# Substitutions at the interface of a nanobody with GreA

The target is transcription elongation factor GreA from Chloroflexota.

Target sequence: MTTRLTQEGYDNLRAELDDLILVRRPEISIKLQETSEGKDFEDNPEMEAVRLEQSFVEGRIKELNAVLANAEIIKSKPQFSKVDLGATITVREEDGSTSQFLLVSPAEANPLIDKISYQSPFGKALLGKAVGDTVIVNAPDGDFRVEILKIE

Starting nanobody, numbered sequentially along the chain: EVQLQASGGGLVQAGGSLRLSCAASGRTSSIVMMAWFRQAPGKEREFVTAIKVISGSTSYTDSVKGRFTISRDNAKNTVYLEMNSLKPEDTAVYYCATATKPNDYTRSRLSLYDYWGQGTQVTVSS

Predicted starting complex, target first:
Amino acid sequence: MTTRLTQEGYDNLRAELDDLILVRRPEISIKLQETSEGKDFEDNPEMEAVRLEQSFVEGRIKELNAVLANAEIIKSKPQFSKVDLGATITVREEDGSTSQFLLVSPAEANPLIDKISYQSPFGKALLGKAVGDTVIVNAPDGDFRVEILKIE
Amino acid sequence: EVQLQASGGGLVQAGGSLRLSCAASGRTSSIVMMAWFRQAPGKEREFVTAIKVISGSTSYTDSVKGRFTISRDNAKNTVYLEMNSLKPEDTAVYYCATATKPNDYTRSRLSLYDYWGQGTQVTVSS
């Protein structure tokens, strides 16, 4: 199972993995000991919150290990004729507003900072398209149309 | 969980300027995007502009590009709309709105926004 990544994507995921292992995991171990120390309560919401955090951290570590172990690093492209991994895409919505997105791997996706997965409905619809193409995207609140203005 | 208070509306001559503000309170840490919409009499509420909280990226509907500027004061959880070169067709009730769920494909849909302010009237006389 191979995951396509840019070199920058790989380096960013490696840095996240290192932080989880070297910083977050030890912090959680200390918090677990501290929230249980001197208390013998059945209802310990502070400890329960830390255990939920632990589950997230350990799950993310497993995910990143698998992604990085099977990564295929693609060469960066100075120019894109069509939308592909690593491209920055500028689109125009129906109301004339414009938005810009970076197309990334699923593990790097972060809609808060306009990083879209090439496996998301939006990413799939954009993949392989060229400047001037109109793309219909199926979204939970209904389909919408965008026009590709620029690929860089 | 989020309350929005919009202010700054009023009556202004064509070509004039106004500055709207929208203060958010409550569970503001969940806010990922803030926007302004407007509704003229007899028309549907329409998108004006939005700003993403973390990236700071903005988008504007065509009719206001170059005239309106959205900005945000991170410390106060307040968004501003500077409106310049106002036209009679800008007359509307202006609503601020927030989204608390991530969205990676559009900013202009009403359904994206889960909290709304009461609105502030902007009237531009000819």
């Amino acid at each position: 199972m191979t995951t396509r990544l840019t070199q920058e994507g790989y380096d960013n995921l490696r840095a996240e993995l290192d932080d989880l292992i070297l910083v977050r995991r030890p912090e959680i171990s200390i918090k677990l000991q501290e929230t249980s120390e001197g208390k013998d309560f059945e209802d310990n919401p502070e400890m329960e919150a830390v255990r939920l955090e632990q589950s997230f951290v350990e799950g993310r570590i497993k995910e990143l290990n698998a992604v990085l172990a099977n990564a295929e690093i693609i060469k960066s492209k100075p120019q894109f004729s069509k939308v592909d991994l690593g491209a920055t895409i500028t689109v125009r919505e129906e109301d004339g507003s414009t938005s810009q997105f970076l197309l990334v791997s699923p593990a790097e996706a972060n809609p808060l900072i306009d990083k879209i997965s090439y496996q998301s409905p939006f990413g799939k619809a954009l993949l392989g398209k060229a400047v001037g193409d109109t793309v219909i995207v199926n979204a939970p609140d209904g389909d919408f149309r965008v026009e590709i203005l620029k690929i860089e | 969980e989020v309350q929005l208070q919009a202010s700054g509306g009023g009556l202004v001559q064509a070509g004039g300027s106004l500055r709207l503000s929208c203060a958010a309170s409550g569970r503001t840490s969940s806010i990922v995007m803030m926007a302004w919409f407007r509704q003229a009499p007899g028309k549907e509420r329409e998108f004006v502009t939005a700003i993403k909280v973390i990236s700071g990226s903005t988008s504007y509907t065509d009719s206001v590009k170059g005239r309106f500027t959205i900005s945000r004061d991170n410390a106060k959880n307040t968004v501003y709309l500077e409106m310049n070169s106002l036209k009679p067709e800008d007359t509307a009730v202006y609503y601020c709105a927030t989204a608390t769920k991530p969205n990676d494909y559009t900013r202009s849909r009403l359904s994206l926004y889960d909290y709304w302010g009461q609105g502030t009237q902007v009237t531009v006389s000819s």

All structures and binding effects described here are computed predictions, not experimental measurements.

## The CDR3 and CDR2 loops

The first variant changes the binder's tyrosine 105 to leucine and serine 111 to leucine, both in CDR3. Tyr105 rests against target Phe122, Ala139, Pro140 and Phe144, while Ser111 only grazes target Asp141. When these substitutions enter the starting design, predicted binding declines sharply. No reliable binding arrangement emerges, possibly because leucine cannot cover the hydrophobic patch as the ring does, although either substitution could be responsible.

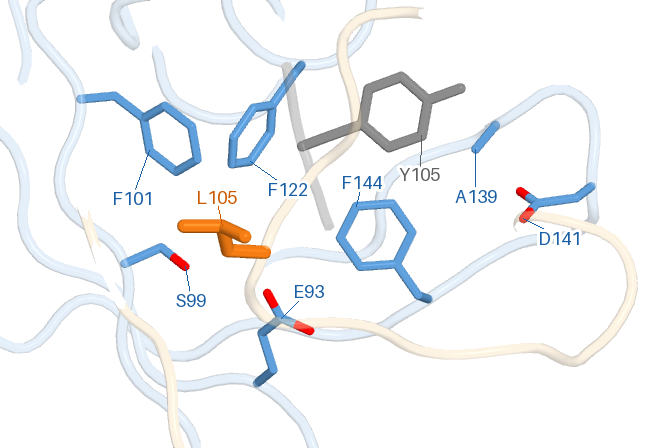
Tyrosine 105 to leucine, overlaid on the earlier pose near target Phe122 and Phe144, with the old side chain gray, the new one orange and target residues blue. Dashes in these pictures mark polar contacts in a single prediction; the text counts only contacts that most of the models share.

The next variant changes isoleucine 54 to leucine in CDR2 and arginine 107 to tyrosine in CDR3. Ile54 contacts target Leu112 and Ile113, and Arg107 forms a salt bridge with target Asp114. Once both are replaced, the binder is expected to grip more tightly than the starting design, and it becomes the current lead. Leu54 keeps the Leu112 contact, while Tyr107 lies against target Ser99 and hydrogen-bonds through its backbone to Glu93. Binder Ser55 and Ser59 gain hydrogen bonds to target Asp114 and the Thr98 backbone, respectively. Closer engagement of the target's strands may outweigh the lost salt bridge.

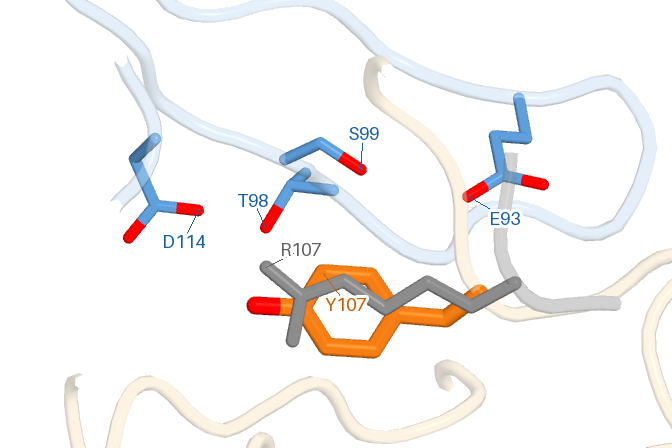
Arginine 107 to tyrosine, with target Glu93, Thr98, Ser99 and Asp114.

Serine 55 to aspartate is then paired with tyrosine 107 to phenylalanine, altering the residues that meet target Asp114 and, across the site, Glu93 and Ser99. The predicted change is a large decrease in binding relative to the current lead, with no dependable pose. Aspartate may be repelled by Asp114, but loss of the tyrosine hydroxyl could also contribute.

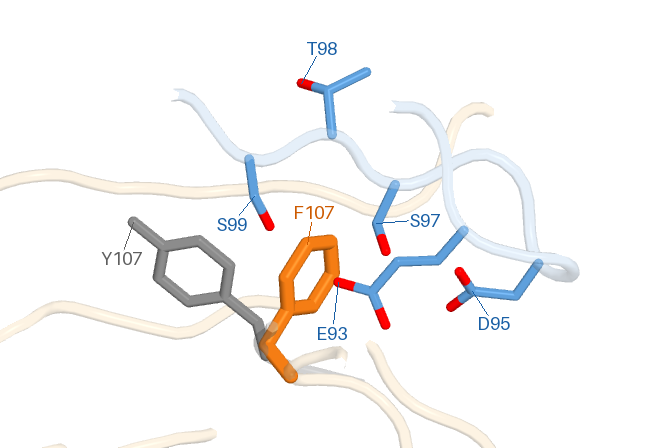
Tyrosine 107 to phenylalanine, overlaid on the earlier pose near target Glu93 and Ser99.

Another variant changes asparagine 103 to proline and tyrosine 105 to arginine. Asn103 brushes target Pro111, and Tyr105 contacts target Phe122 and Phe144. Carrying both, the binder forms a modelled interaction far weaker than that of the current lead and cannot be placed with confidence. Proline may distort CDR3, and a charged side chain probably suits the phenylalanines poorly.

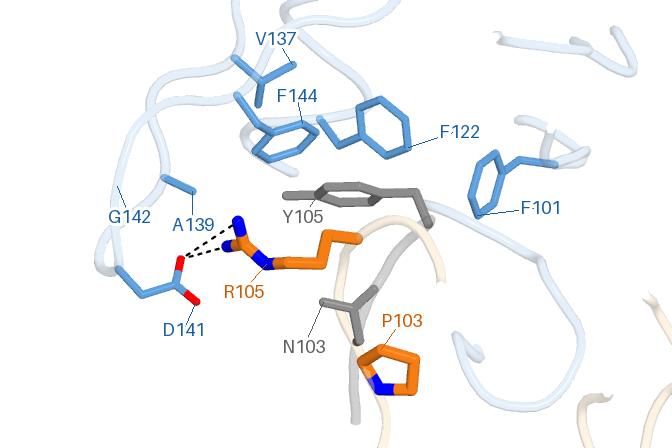
Tyrosine 105 to arginine and asparagine 103 to proline, with target Phe122, Asp141 and Phe144.

## CDR2 and the target loop around Leu112

Within CDR2, leucine 54 to methionine is combined with serine 57 to histidine. Leu54 touches target Leu112, and Ser57 hydrogen-bonds to target Asp114. If tested, this variant is predicted to come out behind the current lead. Both interactions survive, and His57 and binder Lys52 add packing against Asp114, so the contacts do not explain the decline.

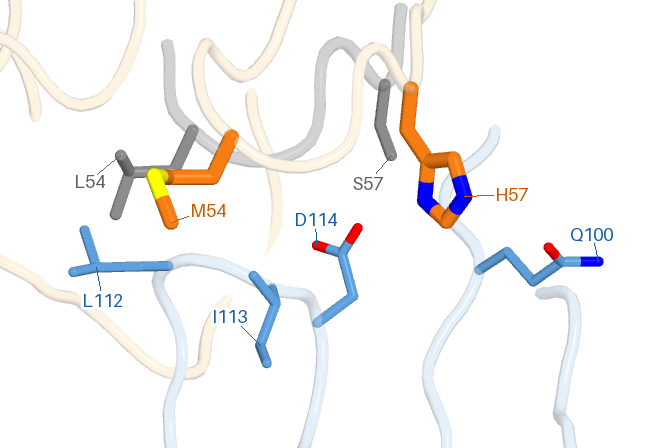
Leucine 54 to methionine and serine 57 to histidine, with target Leu112, Ile113 and Asp114.

Serine 55 to alanine, made alone, replaces a residue that hydrogen-bonds to target Asp114. For this variant the interface is computed to bind better, making it the current lead. Ala55 only skims target residues 112 to 114, but binder Lys52, Pro102 and Tyr105 gain packing against target Asp114, Pro111 and Val137, respectively. The serine's bond appears dispensable, and a small nonpolar side chain may let the surrounding loops settle more closely.

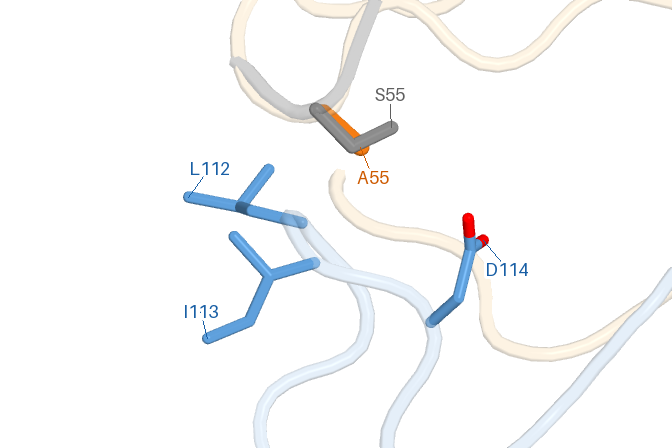
Serine 55 to alanine, with target Leu112, Ile113 and Asp114.

## The target's strands and aromatic patch

The next substitutions are serine 59 to glutamate in CDR2 and threonine 106 to glutamine in CDR3. Ser59 hydrogen-bonds to the backbone of target Thr98, while Thr106 both touches and hydrogen-bonds to target Glu93. When they are introduced into the current lead, predicted binding falls steeply and the pose becomes uncertain. Longer side chains may not fit these close polar contacts, and glutamate adds negative charge near an acidic surface.

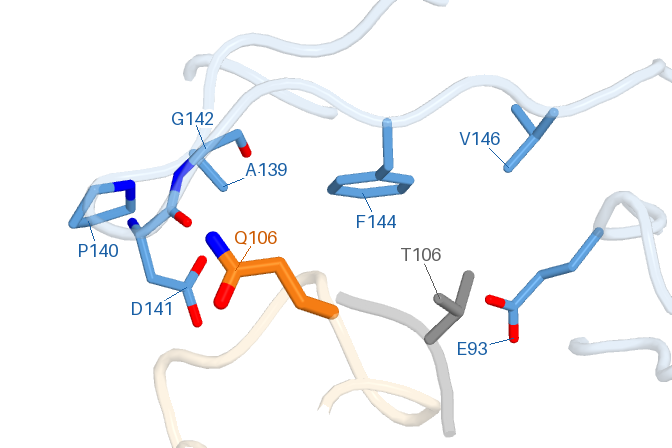
Threonine 106 to glutamine, overlaid on the earlier pose near target Glu93 and Phe144.

Tyrosine 107 to leucine comes next, together with arginine 109 to leucine. Tyr107 meets target Glu93 and Ser99, while Arg109 forms a salt bridge with target Asp141 and leans on Phe144. Once both are made, the binder is expected to hold far more loosely than the current lead, without a well-defined placement. Leucine supplies neither an aromatic face nor a positive charge, and either loss could matter.

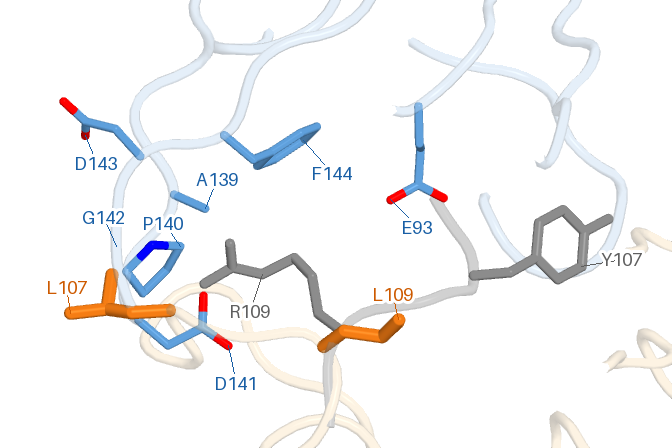
Tyrosine 107 to leucine and arginine 109 to leucine, overlaid on the earlier pose near target Glu93, Asp141 and Phe144.

Tyrosine 105 to glutamate is examined alone. In the current lead, the ring contacts target Phe122, Val137, Ala139, Pro140 and Phe144. The computed effect is a large decrease in binding, and no trustworthy complex results. The loss belongs to position 105, probably because a carboxylate is costly to strip of water and cannot reproduce the ring's hydrophobic packing.

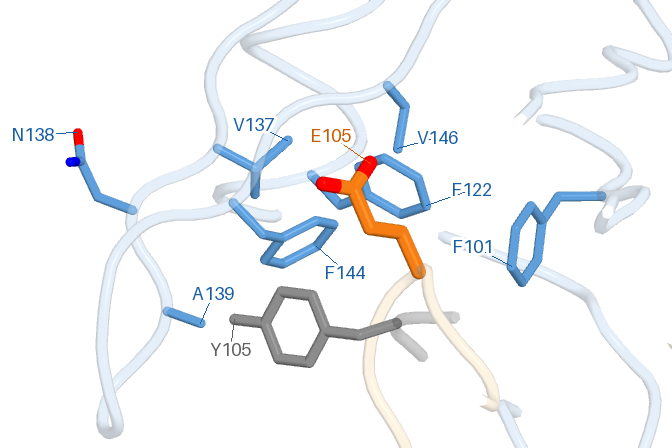
Tyrosine 105 to glutamate, overlaid on the earlier pose near target Phe122, Val137 and Phe144.

A further variant changes aspartate 104 to glutamate and tyrosine 105 to lysine. Asp104 lies against target Ile116, and Tyr105 occupies the aromatic patch. With this pair, the modelled interaction is much weaker than that of the current lead, and its geometry is unresolved. Positive charge seems no more suitable at 105 than negative charge, although the substitution at 104 may share responsibility.

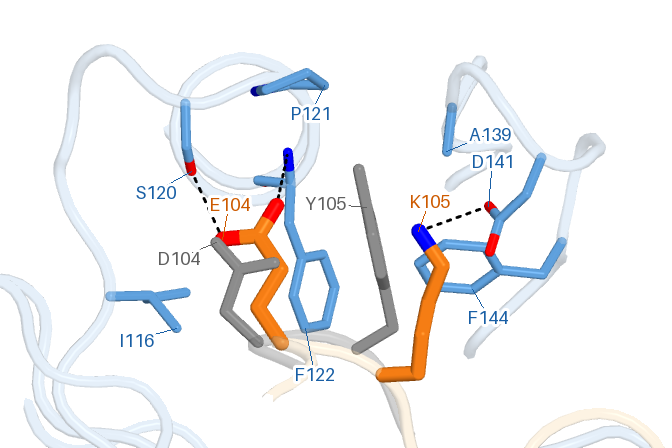
Tyrosine 105 to lysine and aspartate 104 to glutamate, with target Ile116, Phe122 and Phe144.

## Contacts around target Asp114, Glu93 and Phe144

Serine 57 to histidine returns, now with threonine 106 to serine. Ser57 hydrogen-bonds to target Asp114, and Thr106 to target Glu93. In a test, this variant would be expected to come out ahead, and it becomes the current lead. Both bonds persist, and His57 also reaches target Ile113. In the framework, Tyr60 gains a backbone bond with target Thr98, and Asp62 gains one with target Gly96 plus a salt bridge to Arg92, while bonds to target Asp95 are lost. Since His57 earlier accompanied a decline, the smaller Ser106 may be what lets the binder reseat, but neither substitution is isolated.

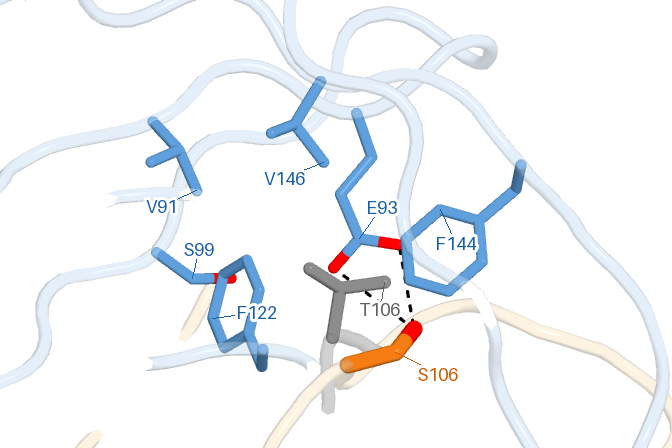
Threonine 106 to serine, with target Glu93, Ser99 and Phe144.

Lysine 52 to leucine is then combined with tyrosine 107 to methionine. Lys52 forms a salt bridge with target Asp114 and hydrogen-bonds to the Pro111 backbone. Tyr107 now contacts target Glu93, Ser99 and Phe101 and also hydrogen-bonds to Asp114. When these substitutions enter the current lead, predicted binding drops greatly, leaving no credible pose. A plausible cause is that Asp114 faces nonpolar side chains in place of its polar partners.

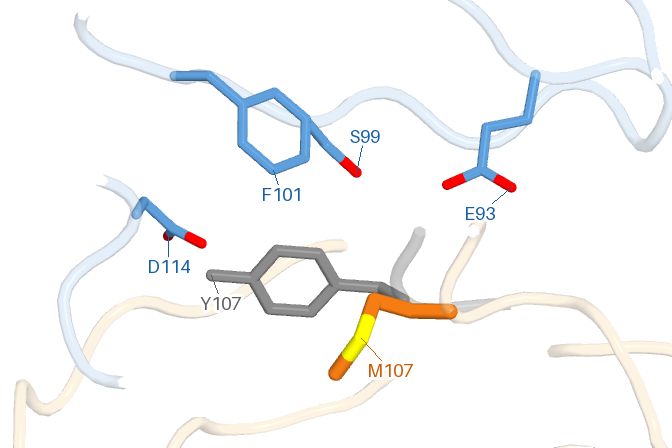
Tyrosine 107 to methionine, overlaid on the earlier pose near target Ser99, Phe101 and Asp114.

The following variant changes tyrosine 105 to serine and serine 108 to histidine. Tyr105 covers the aromatic patch and hydrogen-bonds to target Asp141, while Ser108 bonds to target Glu93, Asp95 and Ser97. Once these are made, the predicted grip is far looser than that of the current lead, and new contacts cannot be assigned reliably. Serine probably leaves the patch uncovered, while histidine may crowd a tight polar site.

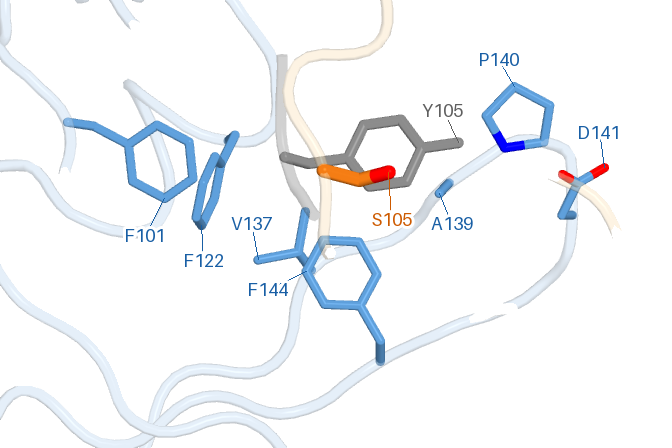
Tyrosine 105 to serine, with target Phe122, Pro140, Asp141 and Phe144.

Histidine 57 to tyrosine is paired with serine 108 to lysine. His57 contacts target Ile113 and Asp114, and Ser108 bonds to target Glu93, Asp95 and Ser97. The computed change is a decrease in binding from the current lead. The binder shifts, bringing Tyr57 to target Glu16 and Asn110, leaving Lys108 without a stable partner and separating framework Phe47 from target Ser97. Either larger side chain may be incompatible with the original fit, even though lysine complements the local charge.

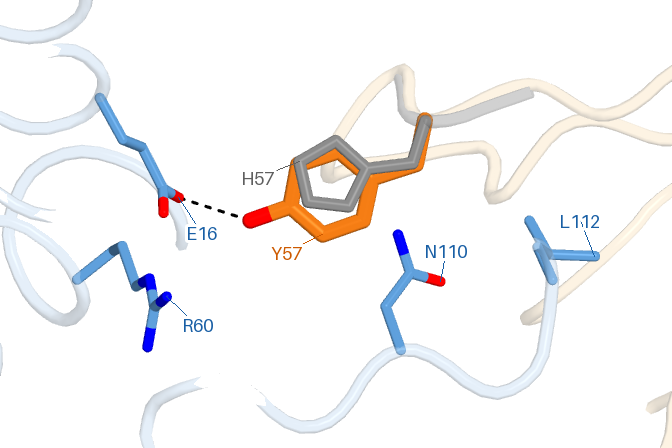
Histidine 57 to tyrosine, with the old binder overlaid on the new pose near target Glu16 and Asn110.

Tyrosine 105 to tryptophan enlarges the ring that contacts target Phe122, Ala139, Pro140 and Phe144 and bonds to Asp141. Carrying this substitution alone, the binder forms a weaker predicted interaction than the current lead. Trp105 retains both phenylalanines and reaches target Glu93, Ile116 and Val146, but loses residues 139 to 141. Binder Pro102 and Asp104 also lose their packing. An aromatic ring thus appears sufficient to preserve a defined pose, while the extra bulk may displace neighbouring CDR3 residues.

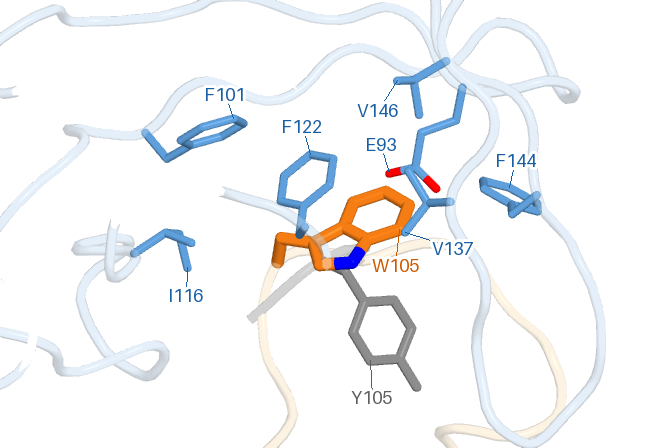
Tyrosine 105 to tryptophan, with target Ile116, Phe122, Phe144 and Val146.

## The interface as a whole

The best design carries isoleucine 54 to leucine, serine 55 to alanine, serine 57 to histidine, threonine 106 to serine and arginine 107 to tyrosine. It is predicted to bind far better than the starting nanobody, with moderate confidence in the modelled interface.

Final sequence: EVQLQASGGGLVQAGGSLRLSCAASGRTSSIVMMAWFRQAPGKEREFVTAIKVLAGHTSYTDSVKGRFTISRDNAKNTVYLEMNSLKPEDTAVYYCATATKPNDYSYSRLSLYDYWGQGTQVTVSS

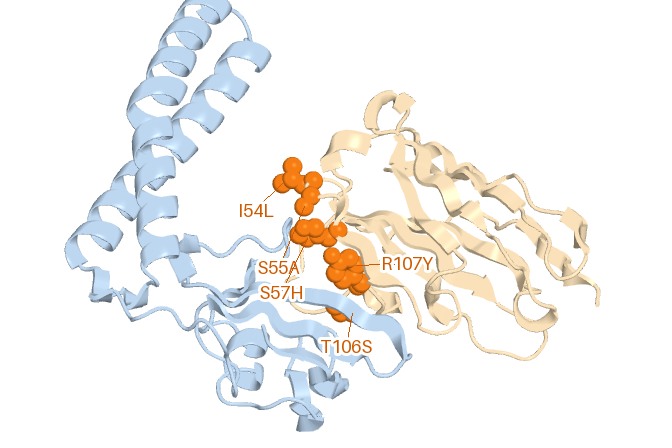
The final complex, with the target pale blue, the binder pale orange and side chains that differ from the start as orange spheres.

The predictions favor tyrosine at binder position 105, against target Phe122 and Phe144, and another at 107, spanning target Ser99, Phe101 and Asp114. Small hydroxyl side chains at 106 and 108 suit target Glu93, while binder Lys52 and Arg109 supply positive charge to target Asp114 and Asp141. Along target Leu112 and Ile113, the preferred CDR2 combination is Leu54, Ala55 and His57. Binder Ser59 and the adjoining framework hold the target's strands through polar contacts.

The predictions disfavor charged, small or aliphatic residues at 105 and, less severely, tryptophan. They also argue against acidic residues at 55 or 59, larger side chains at 106 or 108, and leucine in place of the charges at 52 or 109. Only alanine at 55 and glutamate and tryptophan at 105 are examined singly, so the other preferences remain inferences from paired substitutions.